User: The target is an ESAT-6-like protein from Nocardia: MVDYSRDFAFDIDELDQLISRSDGFIGFLADSLDGINNRIATIQQNWHGSAAVAQEDAYREWASGAAAVIDGLTQMYNAAVTARDAYSQAADTNLRMSGG

The starting design is an 81-residue minibinder: DSDAEAAYIAALLVNTLLLVVEFSETGDLDDLREAIDTLKRAIDAIEESMRRYGGSDDDRRKLEKFRAVLRAMERLLAAAS

Co-folded model of the target and the binder:
């Protein structure tokens, strides 16, 4: 039976689960980006001249965007950790998350 | 009240993260659409807070990162549609 009453209220166990799942997801994204970076670095060892510079610039722009996405998700993760810590510490949460 | 605004923004960011993680696990585009809408609300609330109380350089850098996430999700939705 599905309990729909849980939509917007986080207890500490739900925050712990979210924190764990999101850490795994963000780590997967970071590892994937590292793998791509390593493959590109290997290819670039064989490049010379202005064509290599142009491809390096395009890659750098893409990698910067991917890093920004990972960092943004990390900041949301930090918000979840902060909420969990506030909830745990005081047994009194200022979070009015449902309905938000 | 700045404490209420901060709590509201935090709630929107936590909800966005949940929806992103759920989308990553299910592939359900409704989760992606809701993540996009929720992050837009968070960005709007952050911009309003910065207008009202002033924003630091750190605040602006964080906002830029949230905008990068939004653009990525919008591109993914467009590609999946």
């Amino acid at each position: 039976m599905v309990d729909y009453s849980r939509d917007f209220a986080f207890d500490i166990d739900e925050l712990d689960q979210l924190i764990s799942r999101s850490d795994g997801f963000i780590g997967f994204l970071a590892d994937s980006l590292d793998g791509i970076n390593n493959r590109i670095a290997t290819i670039q060892q064989n490049w010379h001249g202005s064509a290599a510079v142009a491809q390096e610039d395009a890659y750098r722009e893409w990698a910067s965007g991917a890093a920004a996405v990972i960092d943004g998700l990390t900041q949301m993760y930090n918000a979840a950790v902060t909420a969990r810590d506030a909830y745990s510490q005081a047994a009194d949460t200022n979070l009015r998350m449902s309905g938000g | 009240d700045s404490d209420a605004e901060a709590a509201y923004i935090a709630a929107l960011l936590v909800n966005t993260l949940l929806l992103v993680v759920e989308f990553s696990e299910t592939g359900d585009l409704d989760d992606l659409r809701e993540a996009i809408d929720t992050l837009k609300r968070a960005i709007d609330a952050i911009e309003e807070s910065m207008r009202r109380y002033g924003g630091s350089d750190d605040d602006r850098r964080k906002l830029e990162k949230f905008r990068a996430v939004l653009r990525a999700m919008e591109r993914l939705l467009a590609a999946a549609s």

Where do they meet?

Advisor: Mostly along the target's helices, on a face that includes L18, R21, S22, F25 and the stretch from A68 to A80, with F10 from a loop alongside. The binder presents helices 1 and 3, plus L39 from helix 2, and its E25 and K65 form salt bridges with target R21 and D71. All structures and binding outcomes here are predictions from a modelled interface, not measurements.

User: Each binder mutant is compared with the parent, the best design so far. Is E22D+A72W going to bind the target worse?

Advisor: No, it is predicted to bind better and becomes the parent. In helix 1, binder E22 only grazes target R21, whereas the shorter D22 forms a salt bridge with it. In helix 3, A72 hardly reaches target V69, while tryptophan's broad ring lies against target F25, L29 and V69. Charge pairing and nonpolar burial could both contribute.

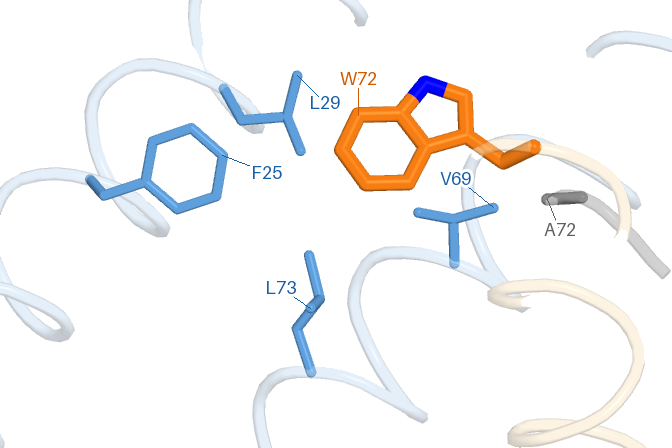
Binder A72W beside target F25, L29, V69 and L73, with the old side chain gray, the new one orange and target residues blue. The close-ups each come from a single predicted structure, whose polar contacts are dashed; only those that persist from model to model count as bonds in the text.

User: Suppose L17A+E25S+A68G were present. Would this become a poorer binder?

Advisor: Yes, a far poorer one by prediction, with no reliable bound arrangement. In the parent, binder L17 sits among target L18, S22, M76 and Y77, E25 pairs with target R21, and A68 meets the target's own A68. The mutant gives up nonpolar bulk and a charge while adding a helix-loosening glycine, and any of these could matter.

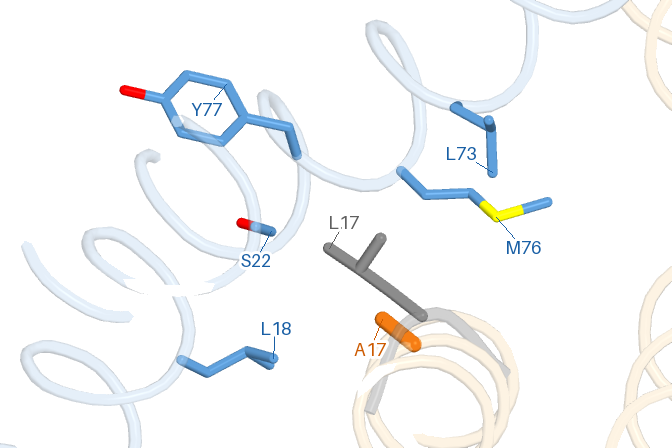
L17A, overlaid on the parent's pose, with target L18, S22, M76 and Y77.

User: Explain what D3W+V21I+K65V does to binding.

Advisor: It severely impairs predicted binding, and the model cannot place the binder with confidence. The parent's D3 merely brushes target M1 and V2, but V21 nestles against target R21, S22 and F25, and K65 contacts target A68 and D71. Isoleucine might crowd a snug spot, and valine cannot keep the salt bridge to D71, though no substitution can be singled out.

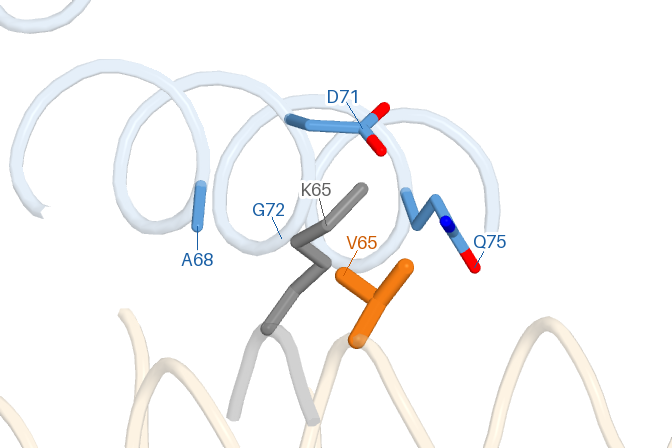
K65V with target A68, D71, G72 and Q75.

User: Rate L18K as a modification to binding.

Advisor: Beneficial, the prediction says, so the parent now carries E22D+A72W+L18K. Binder position 18, in helix 1, rests on target F10 and L18 both before and after, so the contacts do not explain the gain. Possibly lysine's hydrocarbon stem does the leucine's job while its charged tip suits the surrounding water.

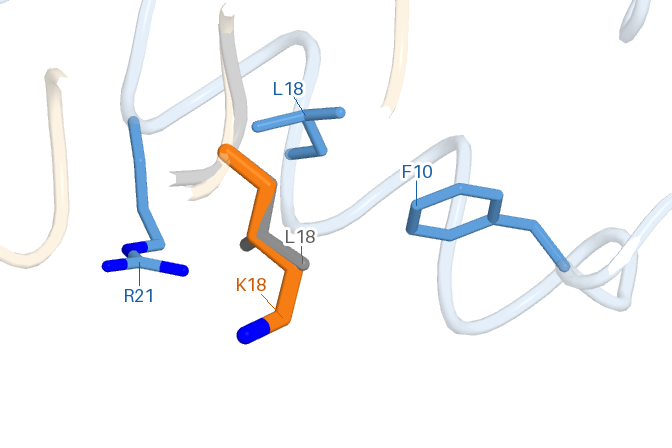
Binder L18K with target F10, L18 and R21.

User: Does L17F+K18R+F66T help or hurt?

Advisor: It hurts predicted binding badly. Binder F17 keeps the leucine's partners and also reaches target I26 and L73, but R18 loses target F10, and T66 scarcely meets target Q75 and M76, which F66 covers. Along helix 1, T16 leaves target M76, V14 leaves F8 and N15 leaves F10, while Y8 gains target Y4, and L12 and N15 gain F8. The larger ring may shift the helix, or losing F66 may be the main cost.

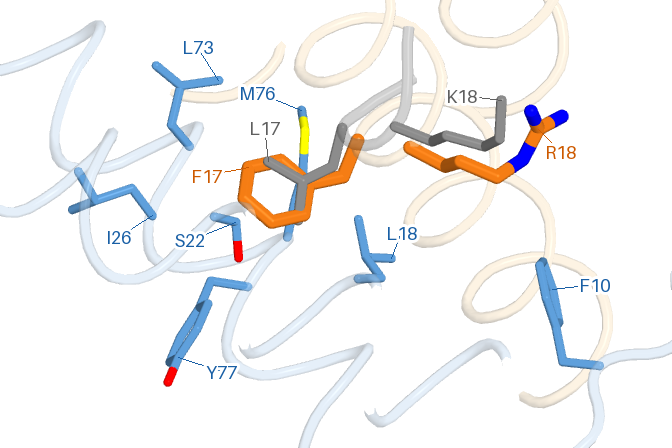
L17F and K18R with target F10, L18, I26, L73 and M76.

User: Is the L17T mutant going to bind worse?

Advisor: Yes, much worse in the prediction, which finds no dependable binding mode. This substitution stands alone, so it shows that binder position 17 matters. Threonine is shorter, partly polar and less comfortable in a helix, and it probably cannot fill the largely nonpolar space that leucine occupies among target L18, S22, M76 and Y77.

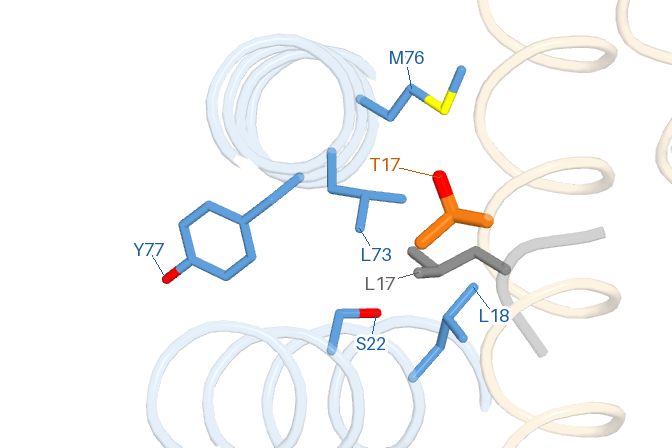
L17T with target L18, S22, M76 and Y77.

User: Suppose L17I+K18E+D22E were present. Would binding suffer?

Advisor: Yes, it is expected to suffer greatly, and the docking is again uncertain. Isoleucine matches binder L17 in size but branches nearer the backbone, so shape may matter there. However, K18E also reverses the charge beside target F10 and L18, and D22E restores the glutamate that hardly reaches target R21 in the starting design.

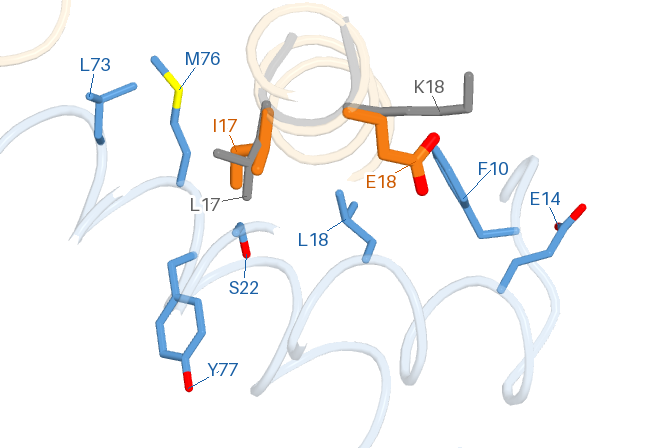
L17I and K18E, overlaid on the parent's pose, with target F10, E14, L18, M76 and Y77.

User: Explain what E5A does to binding.

Advisor: It leaves predicted binding essentially unchanged, and the parent stays. Binder position 5 lies early in helix 1, where neither glutamate nor alanine makes lasting contact with the target.

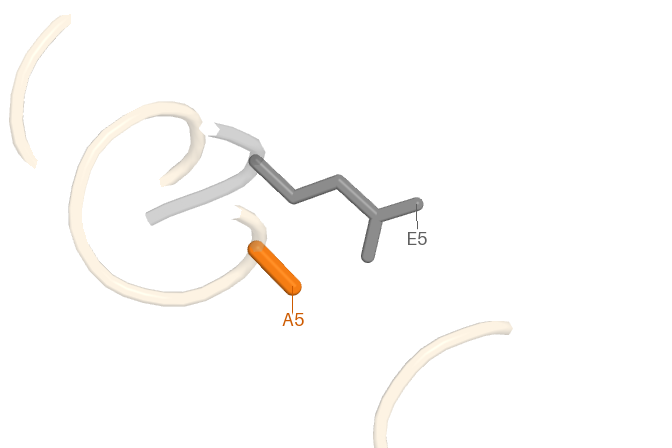
E5A, with no target residue near enough to be drawn.

User: Rate D3E as a modification.

Advisor: Neutral, most likely, going by the model. Binder D3 skims target M1 and V2, while the longer glutamate finds no stable partner. That light touch at the end of the target's chain appears dispensable.

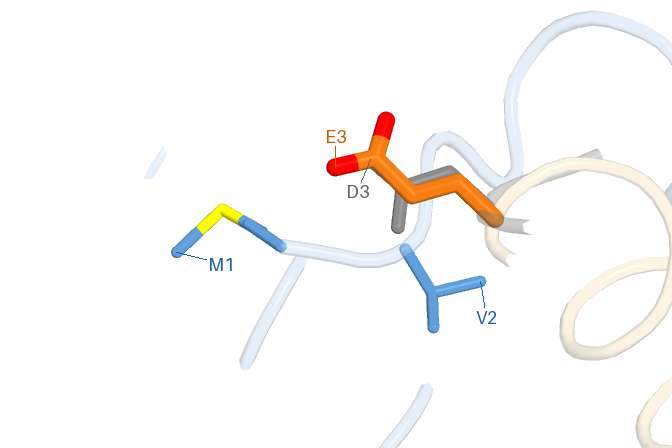
Binder D3E with target M1 and V2.

User: Does R51A help or hurt?

Advisor: Neither, as computed binding is about the same. Binder position 51 is in helix 2 and does not engage the target as arginine or alanine, so removing the charge takes away no interaction.

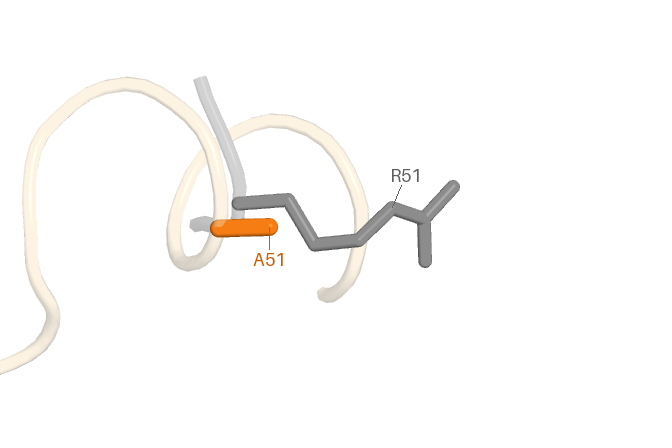
R51A, with no target residue within drawing range.

User: Is K62N going to bind worse?

Advisor: No, it is predicted to bind about equally. In helix 3, binder K62 grazes target Q75, and asparagine settles more closely against it, while binder K65 loses target A68. These small changes at the rim may cancel, or simply count for little.

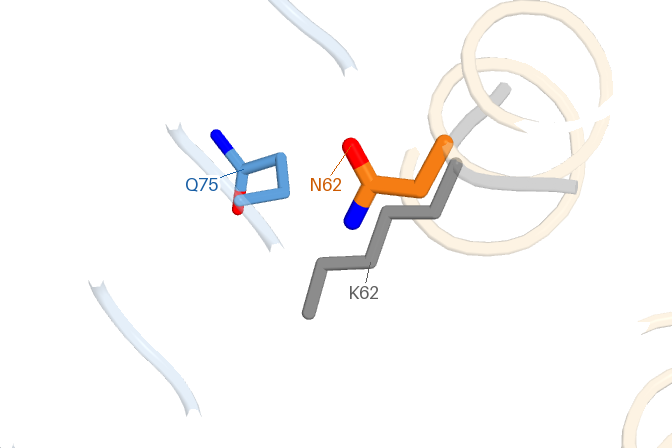
K62N with target Q75.

User: Suppose A7T+K62D were present. Would this be a poorer binder?

Advisor: No, it is modelled as about as good as before. Binder D62 gains a hydrogen bond to target Q75, but T7 gives up the alanine's contact with target Y4, and K65 again loses target A68. An exposed hydrogen bond competes with water, which may be why it brings no net gain. The parent is kept.

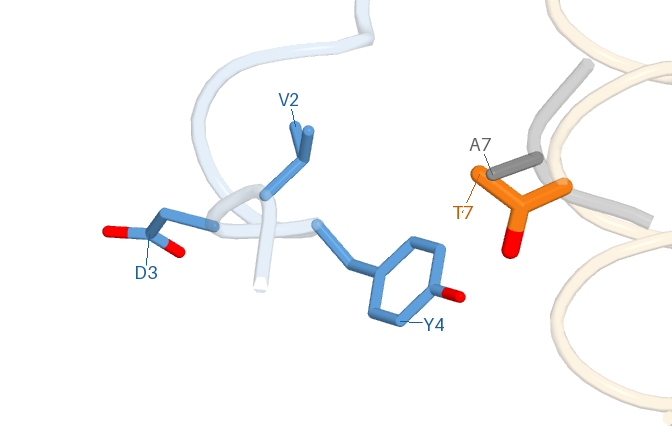
A7T with target V2, D3 and Y4.

User: Explain what L13V does to binding.

Advisor: It makes little difference to predicted binding and is not carried forward. Binder position 13, in helix 1, leans on target M76 with either residue, so a smaller nonpolar side chain seems sufficient.

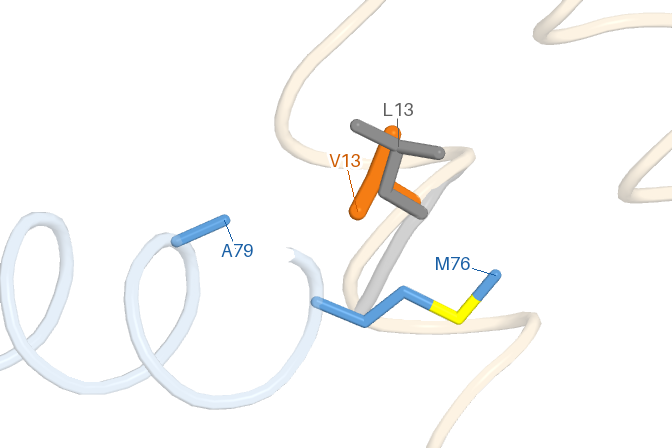
L13V with target M76 and A79.

User: Rate A11K+D22Y+K62Y as a modification.

Advisor: Very harmful, by prediction. Binder A11 fits against target F8, which lysine only brushes. Y22 still touches target R21 but cannot form the aspartate's salt bridge. Y62 does lie against target Q75, and binder K18 gains a salt bridge with target E14, yet these do not compensate. The loosened loop contact and the lost charge pair are both plausible causes.

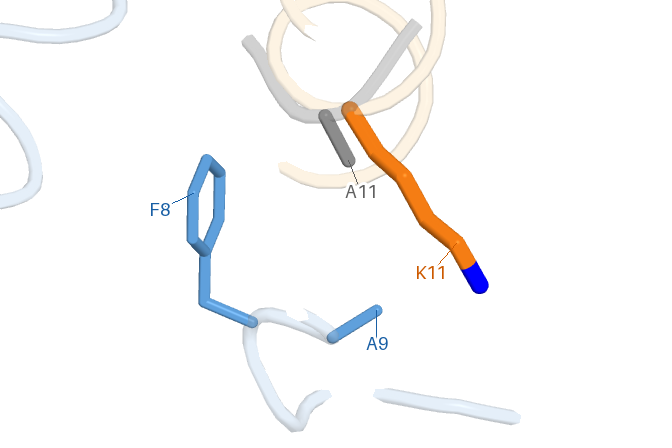
A11K with target F8 and A9.

User: Does V14I+N15I help or hurt?

Advisor: Neither, in the prediction, so the parent stands. Binder I14 keeps target F10, A79 and A80 but loses F8, while I15 keeps the asparagine's contact with F10 and picks up F8. The extra nonpolar bulk in helix 1 seems mainly to redistribute contacts with the loop.

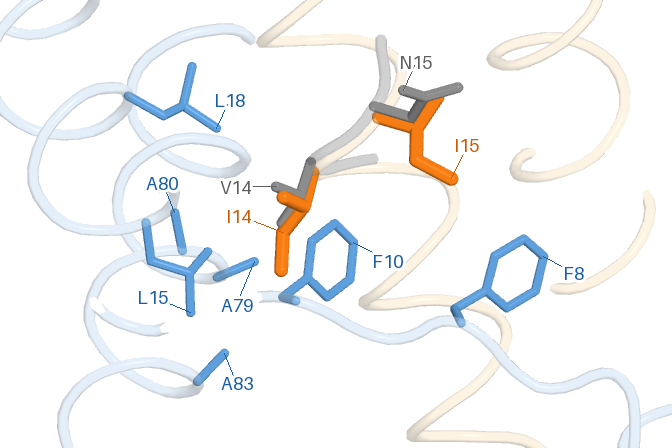
V14I and N15I with target F8, F10, A79 and A80.

User: Is V20S+E25D+K62R going to bind worse?

Advisor: Yes, it is predicted to bind far worse. Binder V20 rests on target F25, and the small, polar serine lets go of that ring. D25 retains the salt bridge to target R21, and R62 sits closer to target Q75 than lysine does. Binder V14 and N15 also lose target F8 and F10, respectively. Uncovering F25 is a reasonable suspect, but V20S is not tested alone.

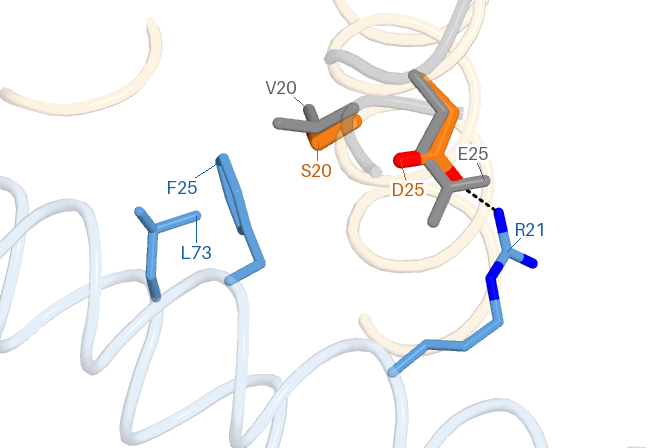
E25D and V20S with target R21, F25 and L73.

User: Suppose E64F+K65L+A80R were present. Would binding be poorer?

Advisor: No, it is predicted to improve, and this mutant becomes the parent. In helix 3, binder L65 gives up the salt bridge to target D71 but still touches A68 and D71 and adds G72. F64 grazes target A68, where glutamate has no regular partner, and binder position 80 stays clear of the target. Binder V14 loses target F8, and W72 loses L29. A nonpolar cover over the target's small alanine and glycine may be worth more than the charge pair, though the credit belongs to the set.

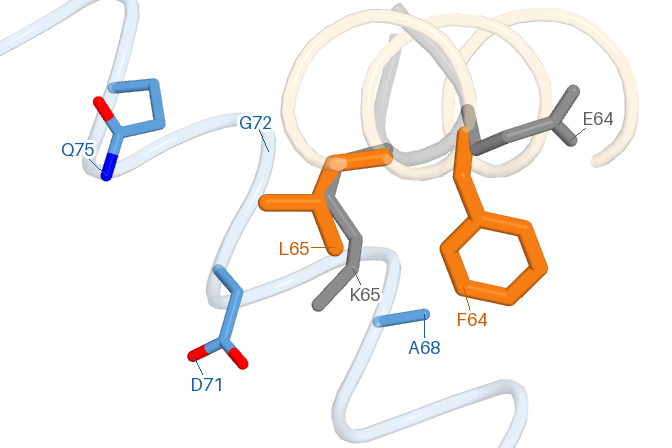
K65L and E64F with target A68, D71, G72 and Q75.

User: Explain what Y8F+T16Q+F66S does to binding.

Advisor: It impairs predicted binding. Binder F66 spreads over target G72, Q75 and M76, whereas serine offers just a hydrogen bond to Q75. Q16 keeps the threonine's contact with target M76, and binder position 8 loses its faint touch on target Y4 and F8. Binder K62 and L65 pick up target Q75 and W72 regains L29, but binder L17, V20 and V69 lose target L18, F25 and V69, respectively. Removing the ring at 66 may unsettle the nonpolar packing, although the other substitutions could contribute.

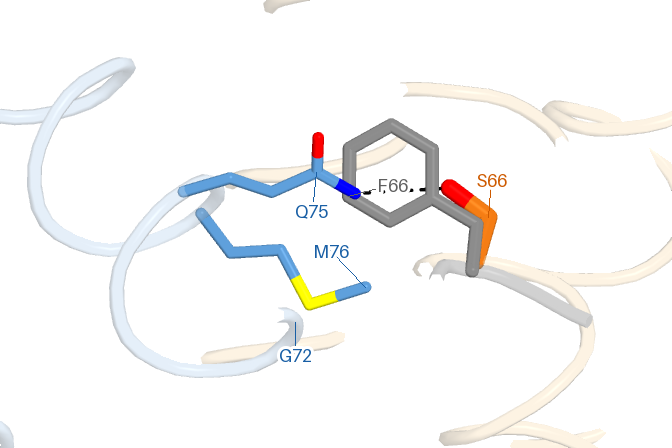
F66S with target G72, Q75 and M76.

User: Which design is best overall?

Advisor: The one carrying L18K+E22D+E64F+K65L+A72W+A80R. It is predicted to bind far better than the starting design, with a confidently modelled interface.

Its sequence is: DSDAEAAYIAALLVNTLKLVVDFSETGDLDDLREAIDTLKRAIDAIEESMRRYGGSDDDRRKLFLFRAVLRWMERLLAARS

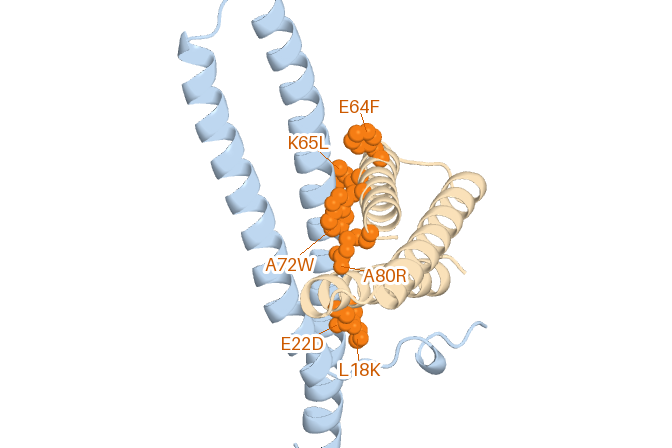
The whole final complex, with the target pale blue, the binder pale orange and the side chains that differ from the start as orange spheres.

User: What does this target want from a binder?

Advisor: The predictions favor a well-fitted nonpolar core with polar residues at its edge. The clearest preference is leucine at binder position 17, among target L18, S22, M76 and Y77. Threonine alone is very costly there, and every other replacement appears in a much poorer mutant.

Around it, the favored binder has V20, V21 and W72 on target F25, F66 and V69 over target G72 and M76, and leucine at 65 beside target A68 and G72. Acidic D22 and E25 face target R21, and A11 and V14 meet the target's loop at F8 and F10. The evidence for these comes from combined substitutions or modelled contacts, whereas lysine at binder position 18 improves predicted binding by itself.

Binder positions 3, 5, 13, 51 and 62 tolerate the single substitutions tried, without gain. The predictions argue against disturbing L17, putting small polar residues at 20 or 66, or giving up the aspartate at 22. Added contacts at the rim do not appear to make up for such losses.